# A minibinder against a DUF4440 domain-containing protein

We begin on the surface of a DUF4440 domain-containing protein from *Rhizobium radiobacter*. The patch our binder covers combines a helical face, a loop bearing tryptophans and arginines, and a neighboring strand.

Here is the target: MSAARSPVFDPHAALGMLQERTRVARDSEAQKLFSPEKVNAMLSDAAGRGQSEAIFAPSTPMDLTEDETAKTFKMALEAAGFIAEWKVSRTTPDADATTVLRVSWGWRWRCGADEWRTVCESFSLNRLEDRK

And here is the starting binder, a helical protein of 94 residues: SYAQAIRELEQGIKNAEKDATPDNVDDLQEALVKTIKKYAGSLKRKSRIMLKKKAMKIFNFPEENPMPNYPAMLKMKDLLVDLAKSLIEVLKAQ

Modelled complex:
């Protein structure tokens, strides 16, 4: 219980306190979301369903991209070889965006060998007039 | 136009170097494929030979790495950026 709730609002004192409370709440969420138990369950469950990715979303909309726990977790996954990417997600086109971490171990090139073969052949065909 | 293609490639390089994500790497790849298919026939032979050598490095990589891990994605990004920078220089010189 805080007596400070009765005094006139002081914007300078409030700014720093609110920024710190936001940072602490985000880090608390990141610690739960990226706990070893949760991570193992999420990745194993996705793999067991034949998936090659898992999405880690905070319980309420928040931006974890600058959170130290989240950044450390992403770096650890990348060091192990996972692809980990922050994505903006919306439940509907008009809904507020939230930032989720997509972790994958089955990414495929959008342009594969067939497309690159065509690219290489484009450089080999030398009749400029006939190509118009 | 060459100018529009150059702008798209420069933005793709900037995005991929800032953050090597699957989307950024794939976007640069698509911009390169589109630009090369459209303009390769108009390039001088010496330029086409040089660019083809770089493209061959890229062609072999996805064939041997159909499901890349993070290090493979970073390697592909470097190959794509190298080709894109060379292509930009060639288009500017034309």
């Amino acid at each position: 219980m805080s007596a400070a709730r009765s005094p006139v609002f002081d914007p300078h004192a409030a700014l720093g306190m609110l920024q710190e409370r936001t940072r602490v709440a985000r880090d608390s969420e990141a610690q739960k979301l990226f706990s070893p138990e949760k991570v193992n369950a999420m990745l194993s469950d996705a793999a067991g369903r034949g998936q090659s990715e898992a999405i880690f979303a905070p319980s309420t909309p928040m931006d974890l991209t600058e959170d130290e726990t989240a950044k450390t977790f992403k770096m650890a996954l990348e060091a192990a070889g996972f692809i980990a990417e922050w994505k903006v997600s919306r439940t509907t086109p008009d809904a507020d965006a939230t930032t989720v971490l997509r972790v994958s171990w089955g990414w495929r090139w959008r342009c594969g060998a067939d497309e690159w073969r065509t690219v290489c052949e484009s450089f080999s065909l030398n009749r400029l007039e006939d190509r118009k | 136009s060459y100018a529009q293609a150059i702008r798209e490639l420069e933005q793709g390089i900037k995005n991929a170097e800032k953050d090597a994500t699957p989307d950024n790497v794939d976007d640069l790849q698509e911009a390169l494929v589109k630009t090369i298919k459209k303009y390769a026939g108009s390039l001088k032979r010496k330029s086409r030979i040089m660019l083809k050598k770089k493209a061959m490095k890229i062609f072999n990589f996805p064939e041997e790495n159909p499901m890349p891990n993070y290090p493979a994605m970073l390697k592909m990004k470097d190959l794509l950026v190298d080709l894109a920078k060379s292509l930009i220089e060639v288009l500017k010189a034309q």

Every structure and every change in binding comes from a prediction, with nothing measured at the bench. Substitutions are always in the binder, and each variant is built on the running best and compared with it.

## The target helix around F123

Our first variant combines K37M in helix 2 with R48F in helix 3, and computed binding goes down sharply. Originally, K37 rests against target T118, while R48 lies on target F123 and hydrogen-bonds to its backbone and to N126. Both replacements trade charge for hydrophobicity, but the model cannot place this variant reliably, and we cannot separate their effects.

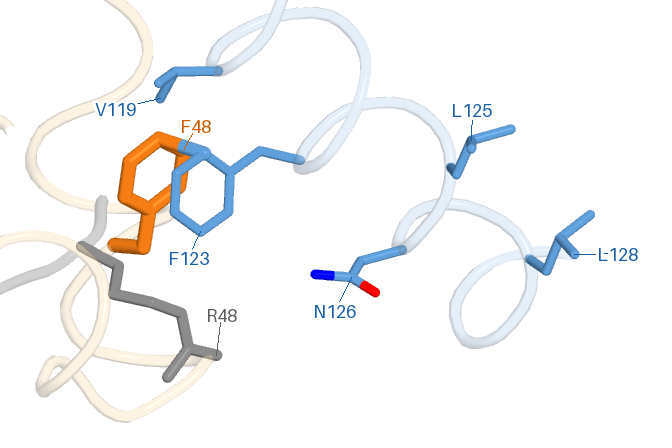
R48F near target V119, F123 and N126, with the old side chain in gray, the new one in orange and target residues in blue. Here and below, any dashes link polar atoms that lie close in one sampled model; only those that persist from model to model count as bonds in the text.

Next comes L51N, in helix 3, and the predicted effect is strongly negative. The leucine sits against target F123; with asparagine, no dependable binding arrangement emerges. A polar amide is probably a poor partner for that aromatic ring.

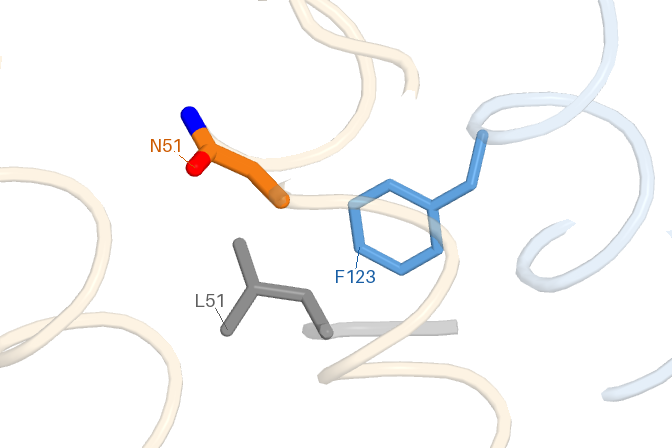
L51N beside target F123, with the variant superimposed on the earlier design's pose.

## The loop around W109 and R110

D27S, in helix 2, is computed to be unfavorable. The aspartate forms a salt bridge with target R110, whereas the neutral serine finds no lasting partner. That charge pairing seems to matter, although several contacts elsewhere disappear too.

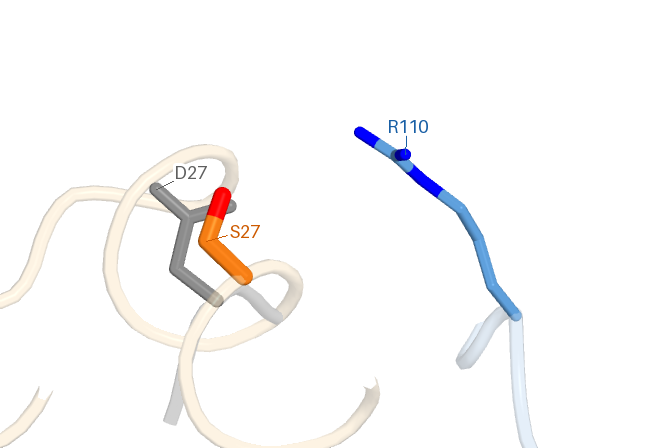
D27S and target R110.

With P62Q, in helix 3, computed binding goes up. Proline touches only target W109. Glutamine keeps that contact, reaches G112 and A113, and hydrogen-bonds to the backbone of C111 and A113. The longer side chain appears to use space that proline leaves empty, and this variant becomes the running best.

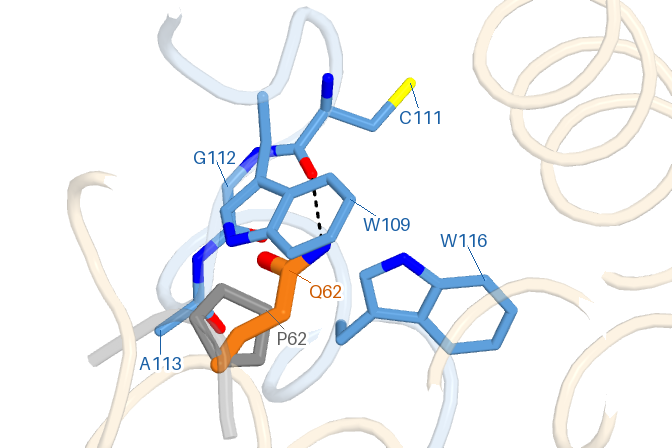
P62Q among target W109, C111, G112, A113 and W116.

For A72I, in helix 4, the predicted effect is neutral. Alanine only grazes target W109, and the bulkier isoleucine settles against it. The added hydrophobic contact brings no evident benefit, so we keep alanine.

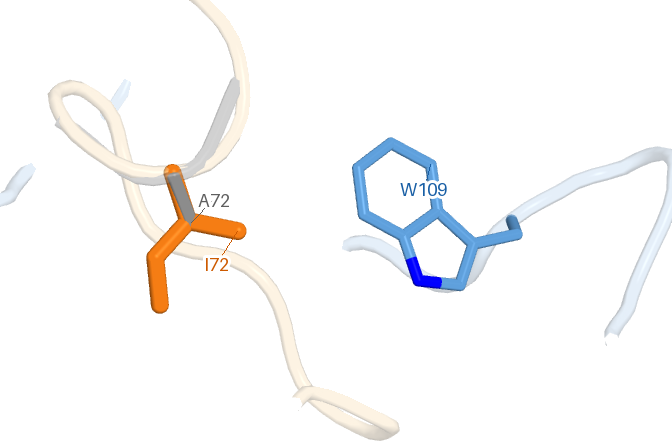
A72I next to target W109.

Now we pair D26F with Q29E, both in helix 2, and computed binding stays about level. Phenylalanine gives up the aspartate's salt bridge and backbone hydrogen bond with target R110, but lies against W107, W109 and R110. Glutamate, like the glutamine before it, touches target C111 and hydrogen-bonds to W116. Extra packing may offset the lost polar interactions. Neither substitution is kept.

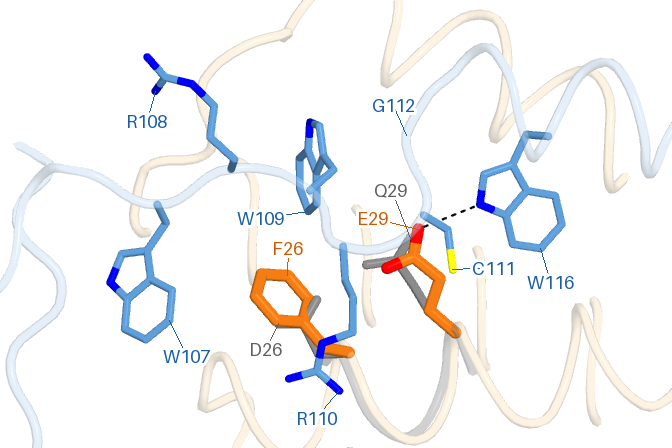
D26F and Q29E along target W107 to G112, together with W116.

## The flanks of the interface

Back in helix 3, K52Y is computed to be highly unfavorable. Lysine lays its chain against target F123 and hydrogen-bonds to S124. A rigid, bulky tyrosine may be unable to do both, though the variant's placement is too uncertain to tell.

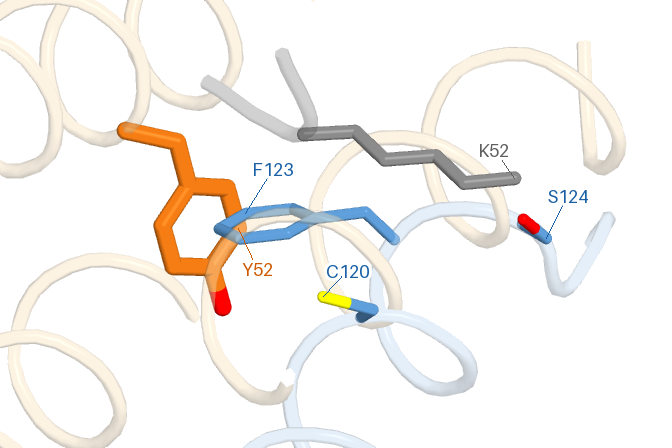
K52Y near target C120, F123 and S124, with the variant overlaid on the earlier design's pose.

With D23P, near the start of helix 2, computed binding goes down steeply. The aspartate bridges to target K87 and R110, despite lying near the like-charged E85. Proline makes no persistent contact, and nearby binder D26 loses its packing on target W107. The missing charge, a distorted backbone, or both could be responsible.

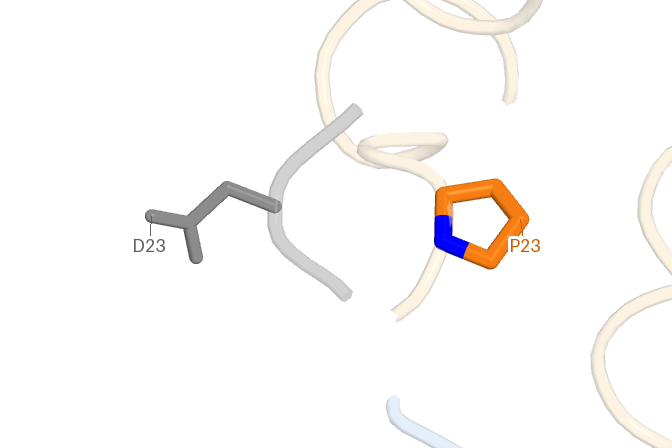
D23P, with the old binder superimposed on the new pose and no target residue near enough to draw.

One position earlier, P22K leaves computed binding essentially unchanged. Proline nestles against target I83, E85 and W107. Lysine retains W107 and hydrogen-bonds to E85 through its own backbone, but brings positive charge close to R110. These changes may cancel, and proline stays.

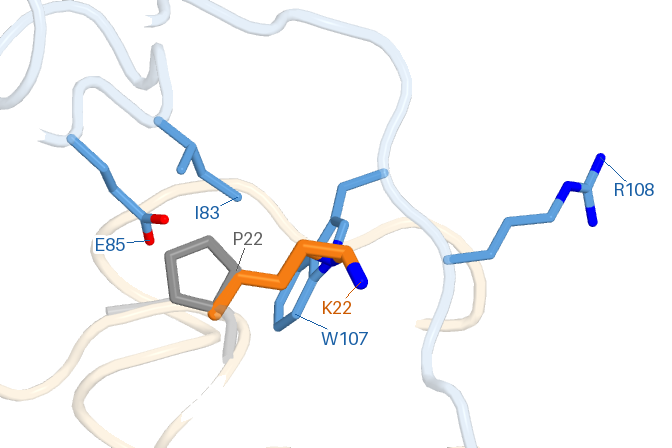
P22K with target I83, E85, W107 and R108.

P71R, in helix 4, is computed to be neutral. Proline just brushes target E78 and G81. Arginine could in principle pair with that glutamate, yet it forms no stable contact, and we leave it behind.

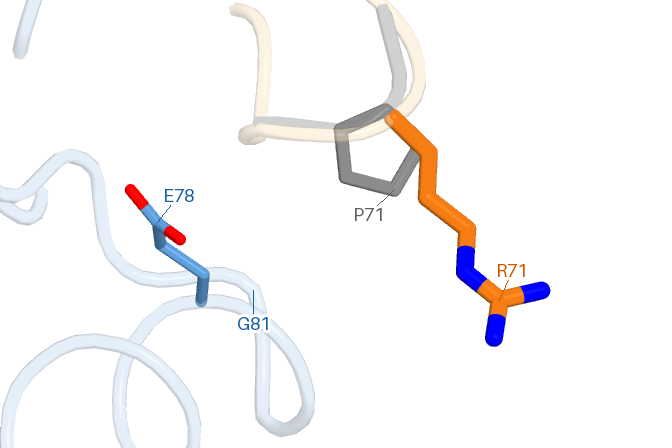
P71R near target E78 and G81.

At the binder's C-terminus, Q94G has no appreciable predicted effect. Neither residue engages the target consistently, which probably explains why the side chain is dispensable. The running best stands.

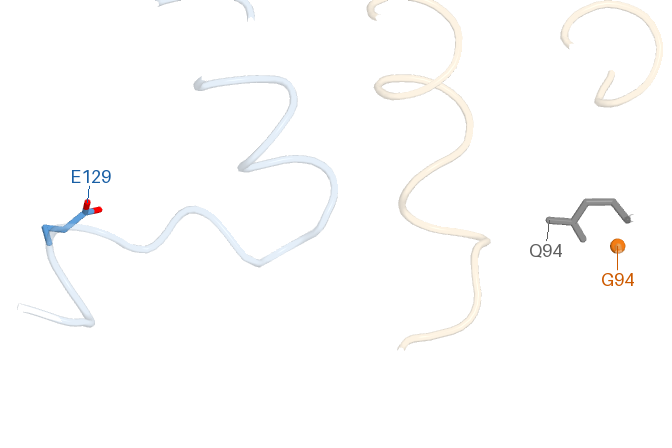
Q94G and target E129.

## The W116 helix and neighboring loops

Here we combine Q29S in helix 2 with Q62M in helix 3, and the predicted effect is positive. Serine preserves the hydrogen bond to target W116 while releasing C111. Methionine forfeits glutamine's hydrogen bonds to the target backbone, but extends the packing from W109, G112 and A113 to include C111 and W116. A flexible, nonpolar chain plausibly suits this space between tryptophans, and a smaller residue at 29 may make room. We cannot credit either alone, and both enter the running best.

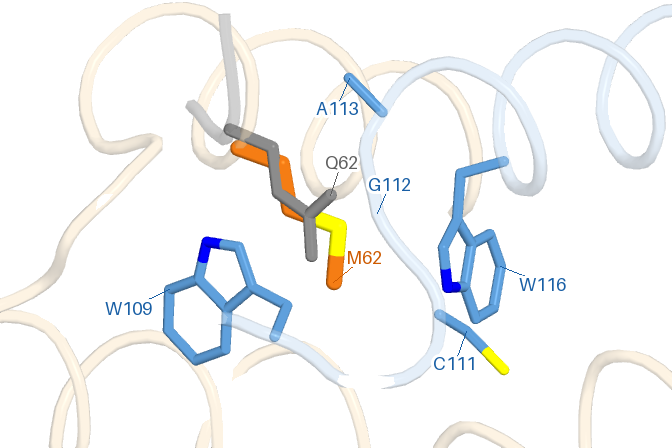
Q62M amid target W109, C111, G112, A113 and W116.

Returning to position 48 in helix 3, R48N leaves computed binding much as it is. In the running best, arginine hydrogen-bonds to the backbone of target F123 and bridges to D130, while sitting near the positive R127. Asparagine keeps only the packing on F123. So arginine's polar contacts look expendable, perhaps because attraction and repulsion vanish together. We retain R48.

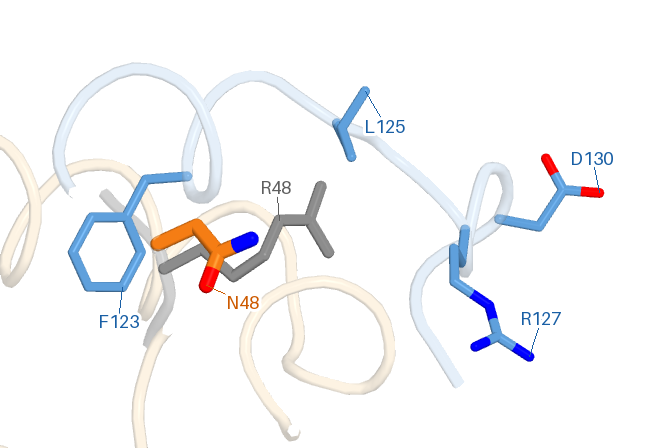
R48N with target F123, L125, R127 and D130.

Taken together, V33L in helix 2 and M62P in helix 3 are computed to be unfavorable. Leucine maintains valine's contacts with target E115, W116 and V119, but loses C111. Proline shrinks the reach of position 62 back to W109 alone, and binder D27 loses its bridge to target R110. The result fits our earlier comparison of proline with glutamine, though leucine may contribute as well.

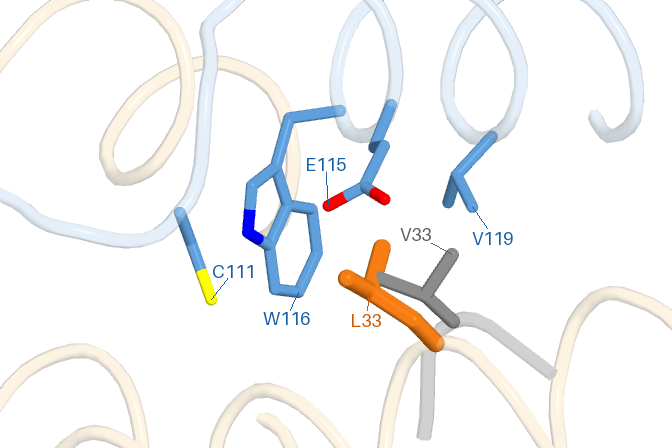
V33L against target C111, E115, W116 and V119.

In helix 4, P71Q is computed to be favorable. Where proline scarcely meets the target, glutamine hydrogen-bonds to the backbone of E78. Since arginine gains nothing here, the benefit likely reflects this particular bond more than the removal of proline. Elsewhere, binder D26 gains a hydrogen bond to target W107 and loses its salt bridge with R110. This variant is now the running best.

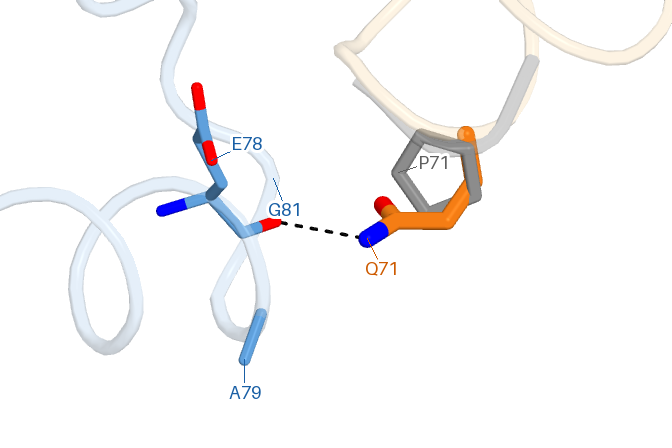
P71Q beside target E78, A79 and G81.

For D26M, in helix 2, the predicted effect is negative. Aspartate hydrogen-bonds to target W107 and the backbone of R110. Methionine loses those bonds while spreading across W107, W109, R110 and C111. The packing may not repay the loss, but phenylalanine was tolerated here alongside Q29E in an earlier design, so the contacts offer only a partial explanation. Aspartate stays.

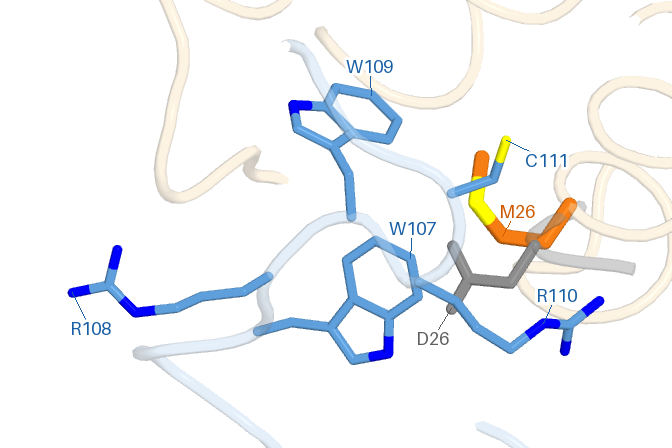
D26M along target W107 to C111.

## The whole interface

The best design overall carries Q29S, P62M and P71Q. Its computed binding is far above that of the starting binder, and its interface is predicted with confidence.

Its sequence is: SYAQAIRELEQGIKNAEKDATPDNVDDLSEALVKTIKKYAGSLKRKSRIMLKKKAMKIFNFMEENPMPNYQAMLKMKDLLVDLAKSLIEVLKAQ

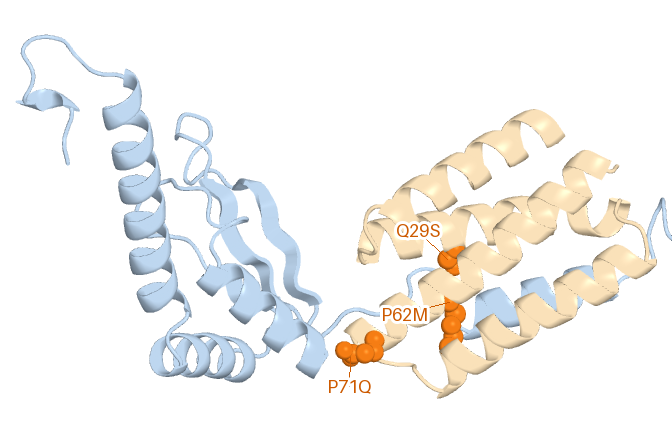
The final complex, with the target in pale blue, the binder in pale orange and side chains that differ from the start as orange spheres.

So what does this target want? The predictions favor a hydrophobic face over its helix, with binder L32, V33, I36, L51, A55, I58 and F59 covering target W116, V119 and F123. Around F123, they favor keeping leucine at 51 and lysine at 52, and avoiding asparagine and tyrosine, respectively.

Along the target loop, they favor a long, flexible side chain at binder position 62 over proline, with methionine there and serine at 29 the best combination tried. Aspartates at 23, 26 and 27 are worth keeping near target K87, W107 and R110. At 71, the preference is for glutamine, which reaches the backbone of target E78.

Finally, the predictions give little reason to add hydrophobic bulk for its own sake: at binder positions 26 and 72, wider contact comes without any rise in computed binding.